# Fitting a minibinder to a charged helical surface

The site on this DUF7698 domain-containing protein mixes hydrophobic and aromatic side chains with charges of both signs. A binder has to cover the greasy parts while compensating the polar groups for any water it displaces.

Target sequence: MKKDIFAETYAQVQELKKAYDAAADEAGKEKARAGYHALMEGIEGLGAAACRIWREYETAMENGNARLDISEVVWEKDVESLISCMRENGISEFTFSSGWSSAVETAWLFTQNGCEVAGMAEVNGGMNHFAGEREKKHGYLFRVK

Starting minibinder, 69 residues: GRREPLSEEEYIFAFRIYNFLFFDNEELHQQIKALPDRQASFEEIKAFFEANREEILRIARSLGKNYFE

The predicted pose of the binder on its target:
């Protein structure tokens, strides 16, 4: 129903990066910079949960994932707002790949906030620049209801 | 640094720093991006800001923003 605004924003950011790199002069580069900061102000206006989701989304896409991956700790106090933000802004699925000791409890809290476990998924992590290989990890696949 | 929950204001503060550097200082952008995780303790975020205060403020002012003042 709702469009995924993070995916839309990410696509727009990629177009702005292309425009910046292709710009023939400083005016074109400045236009791309301004466009980027306007998009980020839009995300900021959606609140702290959206700001967090954007950083996770950008990282997930840079790592070659097909969807949002929440890769770090989610504190109990933040669970409801994070899930509500996803629901309100068009995220219907995400992976939770956290390696923190709290991960199972957090996954349970997601289920108490309208998410369903859809399975387990492989998740691409960051590039290991020392080894030249991308980290492979696993996470819960959740559907946001 | 110690990892503790961030407040909403602290998340927004970190987000602004992260984004101001995106086009304007790629080296610093990569540095804040490489902090241990997206929820780096506020002390680590504050230390990054203080170490790079003048550059971050210069960029914010060039964009007409007073976010950090």
């Amino acid at each position: 129903m709702k469009k995924d605004i993070f995916a839309e924003t990410y696509a727009q950011v990629q177009e702005l990066k292309k425009a910046y790199d292709a710009a023939a002069d400083e005016a074109g580069k400045e236009k791309a910079r301004a466009g980027y900061h306007a998009l980020m102000e839009g995300i900021e206006g959606l609140g702290a949960a959206a700001c967090r989701i954007w950083r996770e989304y950008e990282t997930a896409m840079e790592n070659g994932n097909a969807r949002l991956d929440i890769s770090e700790v989610v504190w109990e106090k933040d669970v409801e707002s994070l899930i509500s933000c996803m629901r309100e802004n068009g995220i219907s699925e995400f992976t939770f790949s956290s390696g923190w000791s709290s991960a199972v409890e957090t996954a349970w809290l997601f289920t108490q906030n309208g998410c369903e476990v859809a399975g387990m998924a492989e998740v691409n992590g960051g590039m290991n620049h020392f080894a030249g290989e991308r980290e492979k990890k696993h996470g819960y696949l959740f559907r946001v209801k | 640094g110690r990892r503790e929950p961030l407040s909403e204001e602290e998340y927004i503060f970190a987000f602004r720093i992260y984004n101001f550097l995106f086009f304007d200082n790629e080296e610093l952008h990569q540095q804040i991006k490489a902090l241990p995780d997206r929820q780096a303790s506020f002390e680590e975020i504050k230390a990054f800001f203080e170490a790079n205060r003048e550059e971050i403020l210069r960029i914010a002012r060039s964009l007409g923003k007073n976010y950090f003042e």

All structures and outcomes here come from computation, with no experimental measurement behind them. Each trial makes substitutions in the current lead, the best binder so far, and is compared with it.

## Helix 1 and the loops

At the start, binder Ile12 rests against target Glu44, and binder Leu63, in helix 3, against target His37. Is the interaction likely to be reinforced by Ile12Trp + Leu63Ala?

Prediction: No, likely severely undermined. The variant has no reliable bound position. Tryptophan may crowd the interface or alanine may leave a gap, but their effects cannot be separated.

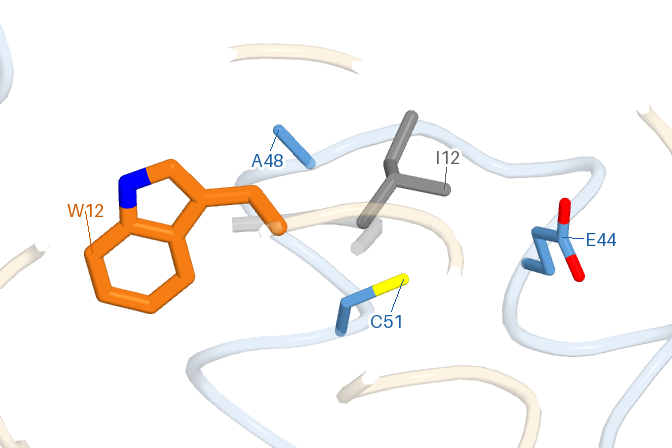
Ile12Trp overlaid on the earlier pose near target Glu44 and Ala48, with the old side chain gray, the new one orange and target residues blue. Here and below, any dashes link polar atoms that lie close in one sampled model; a bond that most other predictions lack is treated as absent in the text.

Binder Asn19, in helix 1, hydrogen-bonds to target Tyr36 and touches Met40, while the binder's loop residue Gln39 meets target Arg52 and Val73. Does Asn19Phe + Gln39Ile compromise binding?

Prediction: Yes, badly. No convincing complex forms, perhaps because both side chains lose their ability to hydrogen-bond.

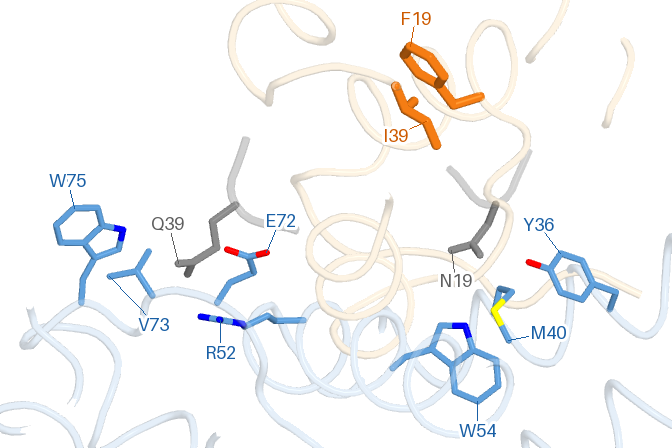
Asn19Phe + Gln39Ile overlaid on the earlier pose, with target Tyr36, Met40, Arg52 and Val73.

Binder Gln39 makes its hydrogen bond to the backbone of target Val73. Gln39Glu alone: good idea or bad idea?

Prediction: Good idea, modelled affinity rises, and this becomes the current lead. Glu39 lies against target Glu72 and Trp100, and binder Asp37 gains a salt bridge to target Arg55. That neighboring gain may outweigh bringing two glutamates together.

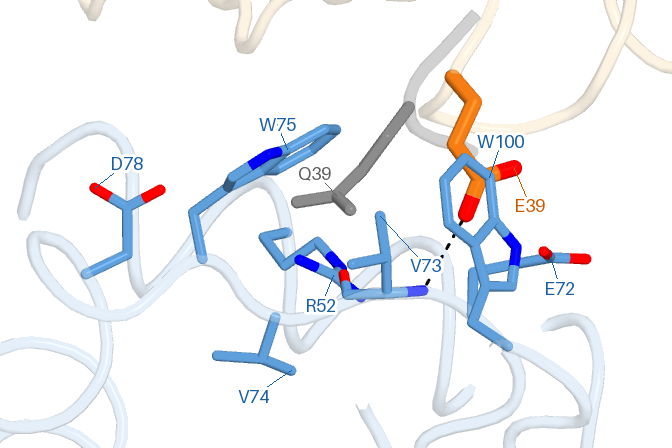
Gln39Glu with target Glu72, Val73 and Trp100.

Binder Pro5, in the opening loop, contacts target Trp75 and Lys77, and binder Arg38, in helix 2, sits against target Arg52. Does Pro5Arg + Arg38Tyr represent an improvement?

Prediction: No, a large regression, with no dependable docking. Any relief of repulsion between the arginines may be swamped by losing proline's rigidity or adding a bulky ring.

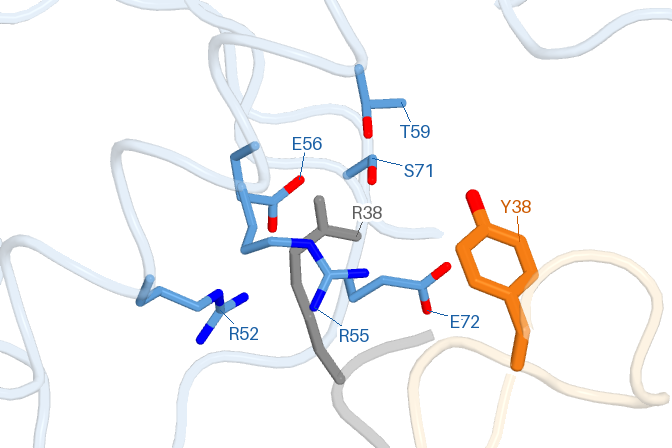
Arg38Tyr overlaid on the earlier pose near target Arg52, Arg55 and Glu72.

## Around the target's Arg52 and Glu72

In binder helix 1, Glu8 touches target Ala48 and Phe20 grazes target His37. Is the interaction likely to be reinforced by Glu8Asp + Phe20Leu?

Prediction: Yes, likely reinforced, and both are carried forward. Target Arg52 now forms a salt bridge with binder Asp8 and a hydrogen bond with the backbone of binder Leu6, while parting from binder Arg38. Leu20 makes little contact. The shorter acid plausibly suits this spot, though neither substitution is tested alone.

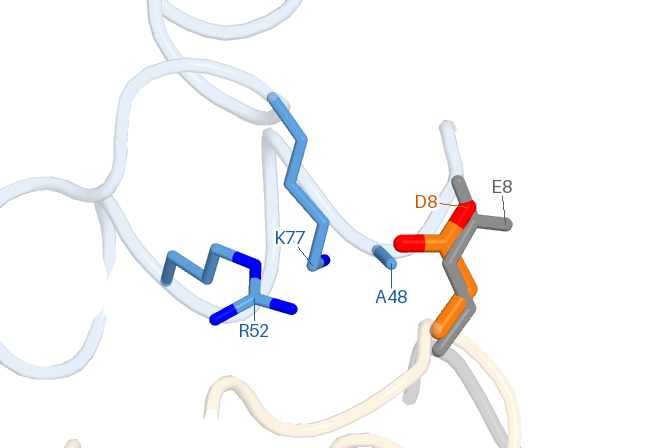
Glu8Asp with target Ala48, Arg52 and Lys77.

Binder Glu39 now contacts target Val73 and hydrogen-bonds to target Trp75. Does Glu39Arg compromise binding?

Prediction: No, it matches the current lead, which stays. Arg39 pairs with target Glu72 but loses the hydrogen bond, suggesting that charge alone does not govern this position.

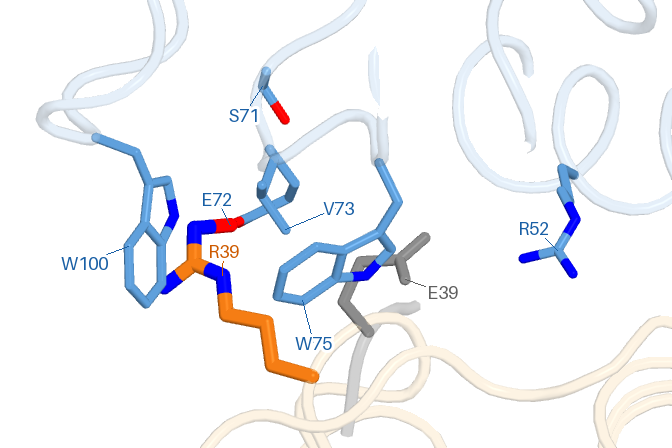
Glu39Arg with target Glu72, Val73 and Trp100.

In the binder's loops, Ser7 brushes target Arg52 and Lys77, and Tyr67 hydrogen-bonds to target Glu41. Ser7Tyr + Tyr67Lys: good idea or bad idea?

Prediction: Bad idea; computed binding drops. Lys67 pairs with target Glu44, but Tyr7 adds little, and binder Leu6 and Asp8 lose their bonds to target Arg52. Those losses may contribute, though the cause is uncertain.

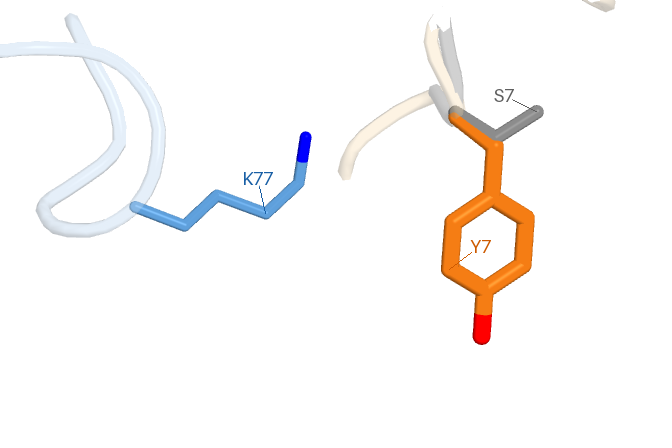
Ser7Tyr beside target Lys77.

## The aromatic face and its edges

Midway along binder helix 1, Phe15 nestles among target Ile43, Glu44, Cys51 and Trp54, one turn from Asn19 and its bond to target Tyr36. Does Phe15Trp + Asn19Pro improve binding?

Prediction: No, a large regression. The binder cannot be placed with confidence. Proline tends to disrupt helices and tryptophan may overfill the space, so either could be responsible.

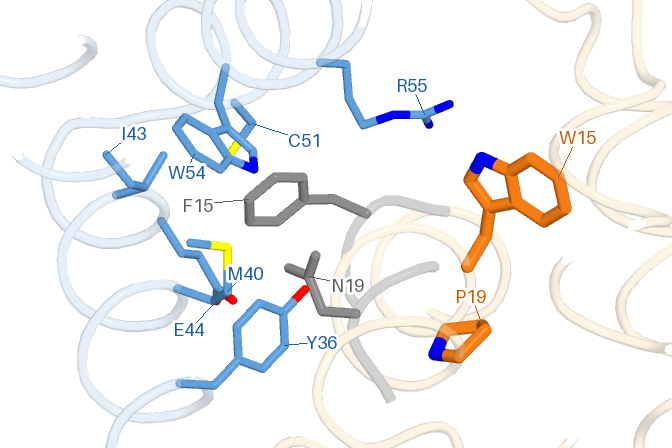
Phe15Trp + Asn19Pro overlaid on the earlier pose, with target Tyr36, Ile43 and Trp54.

The backbone of binder Leu6 bonds to target Arg52 and Lys77, while binder Phe22, in helix 1, covers target Val13, Lys17 and Tyr36. Is Leu6Tyr + Phe22Tyr likely to reinforce the interaction?

Prediction: No, likely left as is. Tyr6 keeps the backbone bond to Lys77, and Tyr22 still reaches Val13 and Tyr36. That seems sufficient, even without binder Asp8's salt bridge.

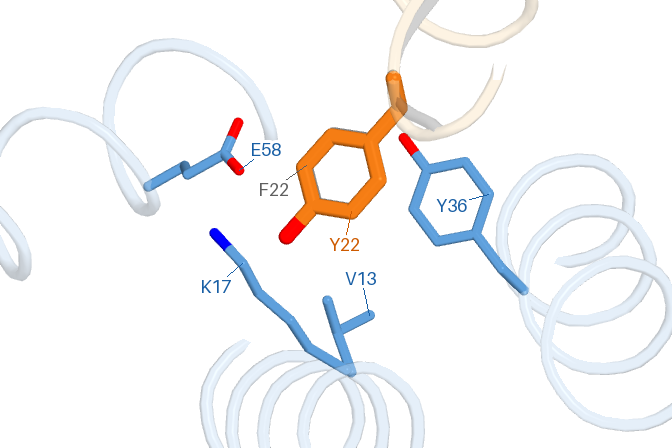
Phe22Tyr with target Val13, Lys17 and Tyr36.

Binder Leu20 only skims target His37, as binder Arg38 does target Ser71 and Glu72. Does Leu20Ile + Arg38Ala compromise binding?

Prediction: No, it ties with the current lead. Ile20 stays peripheral, and Ala38 makes backbone hydrogen bonds to target Glu72 and Trp75. These may offset the bonds that binder Leu6 and Asp8 lose to target Arg52.

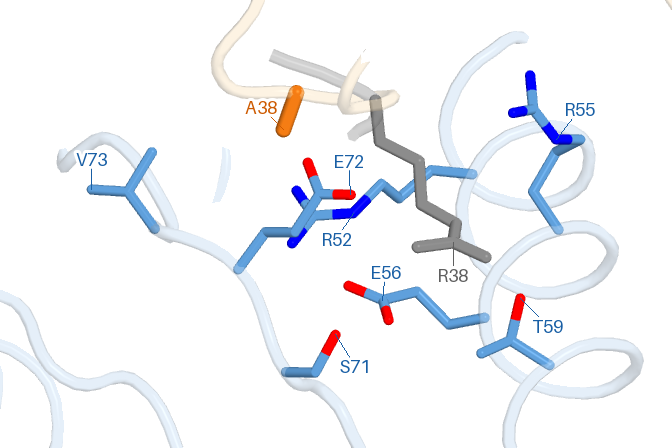
Arg38Ala with target Arg52, Ser71 and Glu72.

Binder Leu20 therefore remains, at the fringe of target His37. Leu20His: good idea or bad idea?

Prediction: Bad idea; expected binding drops. The two histidines pack together, and the same bonds to target Arg52 disappear. The previous variant loses them without penalty, so the contacts do not explain this result.

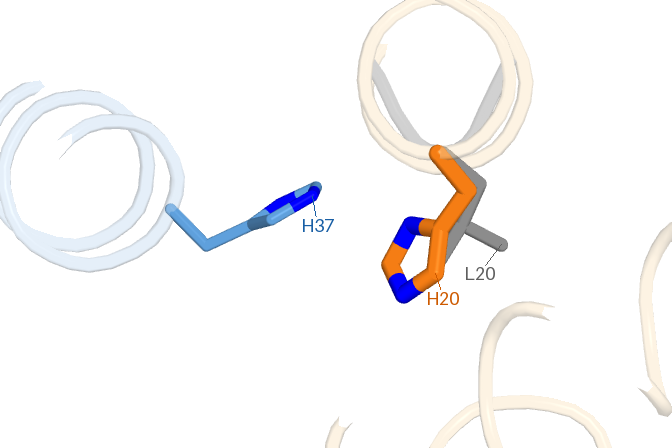
Leu20His beside target His37.

## Helix 2 and the periphery

Binder Pro36, in helix 2, has no consistent target contact, while binder Glu39 meets target Val73 and Trp75. Does Pro36Ile + Glu39Gln represent an improvement?

Prediction: Yes, an improvement, and both enter the current lead. Gln39 keeps the Trp75 hydrogen bond. Ile36 hardly reaches target Arg55, but binder Tyr18 gains a hydrogen bond to it. Glutamine ranks below glutamate in the starting background, so replacing proline may be what helps, perhaps by letting helix 2 settle. No variant isolates that effect.

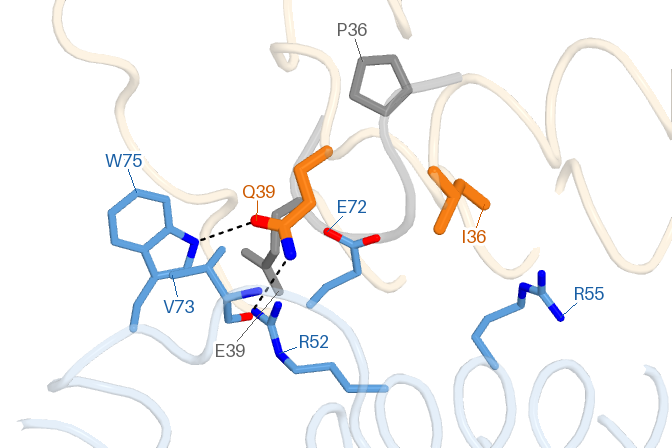
Pro36Ile + Glu39Gln with target Arg55, Val73 and Trp75.

Binder Asp37 forms a salt bridge with target Arg55, and binder Phe22 still covers target Val13, Lys17 and Tyr36. Is the interaction likely to be reinforced by Phe22Tyr + Asp37Ser?

Prediction: No, likely unchanged. Tyr22 retains Lys17 and Tyr36, while Ser37 makes only glancing contact. The salt bridge appears dispensable here, possibly because binder Lys33 also leaves the like-charged Arg55.

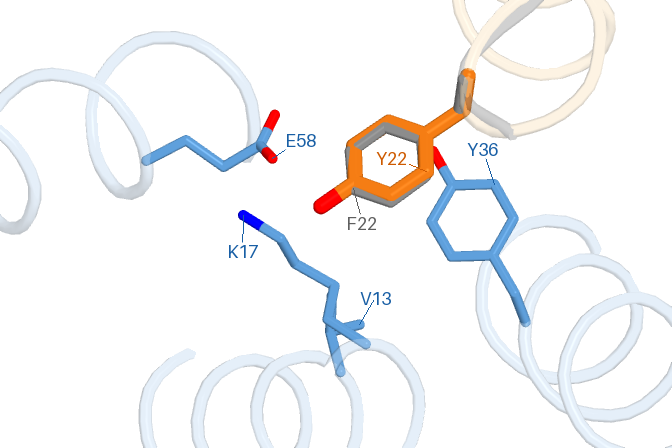
Phe22Tyr among target Val13, Lys17, Tyr36 and Glu58.

Binder Leu20 still scarcely meets target His37. Does Leu20Ser compromise binding?

Prediction: No, it matches the current lead. Serine makes equally faint contact, suggesting that hydrophobic bulk is unnecessary here.

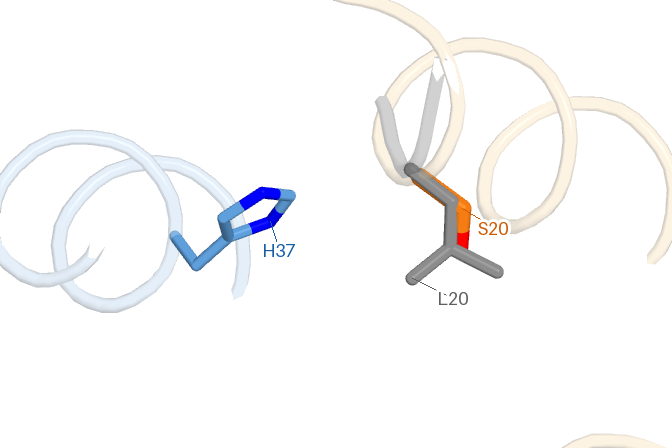
Leu20Ser beside target His37.

Binder Tyr67 offers a hydrogen bond to target Glu41. Removing its hydroxyl with Tyr67Phe: good idea or bad idea?

Prediction: Neither, really. Modelled binding holds steady, although Phe67 makes no lasting contact. Water may replace the lost bond at little cost.

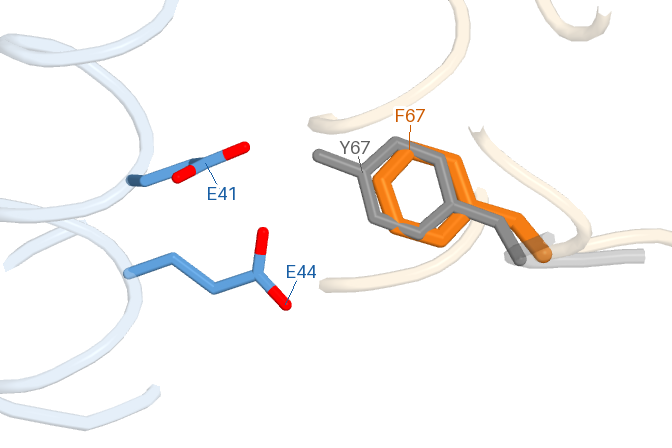
Tyr67Phe with target Glu41 and Glu44.

## The rings along helix 1

Binder Tyr11 leans on target Cys51 and Arg52, and binder Phe23 sits among target Lys17, Tyr20, Arg33 and Tyr36. Does Tyr11Phe + Phe23Asp improve binding?

Prediction: No, a large regression. Phe11 keeps its partners, but Asp23 disengages, and binder Ser62 and Leu63 lose target Arg33. Replacing a well-packed ring with a small acid is the likelier cause, though the pairing leaves this unproven.

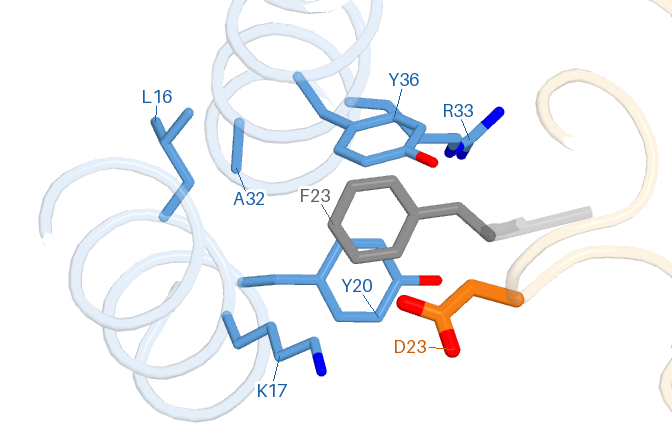
Phe23Asp with target Lys17, Tyr20, Arg33 and Tyr36.

Binder Arg3, in the opening loop, brushes target Trp75 and Trp100, while binder Tyr18 touches and hydrogen-bonds to target Arg55 and Glu58. Is Arg3Ala + Tyr18Gln likely to reinforce the interaction?

Prediction: No, likely left as is. Ala3 stays marginal. Gln18 keeps a hydrogen bond to Arg55 and binder Tyr11 adds another, perhaps compensating for the lost ring.

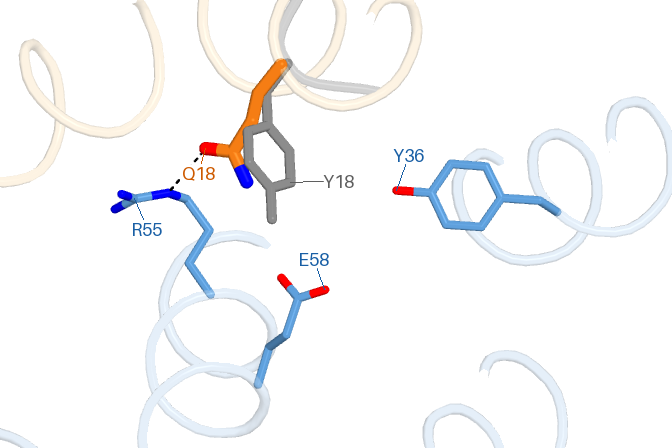
Tyr18Gln with target Tyr36, Arg55 and Glu58.

## What this target wants

The best design carries Glu8Asp + Phe20Leu + Pro36Ile, with position 39 back at glutamine. It is predicted to bind far better than the start, with a confidently modelled interface.

Final sequence: GRREPLSDEEYIFAFRIYNLLFFDNEELHQQIKALIDRQASFEEIKAFFEANREEILRIARSLGKNYFE

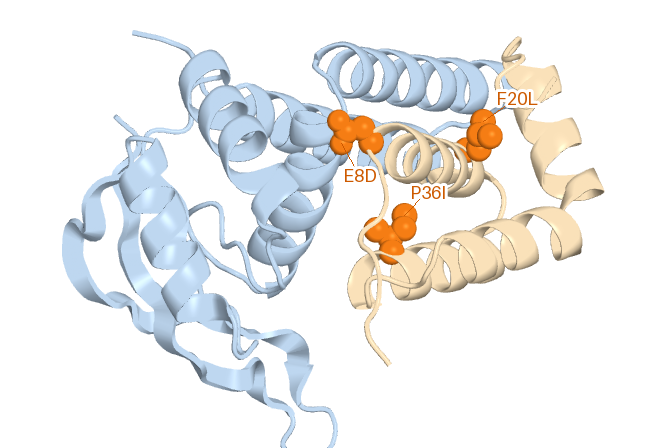
The final complex, with the target pale blue, the binder pale orange and side chains that differ from the start as orange spheres.

The predictions favor an interface carried by binder helix 1, with aromatic rings at 11, 15, 22 and 23 and a small hydrogen-bonding amide at 19. Around them, binder Asp8, Arg16 and Asp24 pair with target Arg52, Glu44 and Arg33, respectively. Beyond that helix, they favor isoleucine at 36 together with glutamine at 39, a position that accommodates several long polar side chains.

The modelled binder tolerates leucine, isoleucine or serine at 20, tyrosine at 22, glutamine at 18 and phenylalanine at 67. The predictions disfavor histidine at 20. On the evidence of paired substitutions, they also advise against tryptophan at 12 or 15, phenylalanine or proline at 19, and an acid at 23, as well as the combinations Pro5Arg + Arg38Tyr and Ser7Tyr + Tyr67Lys.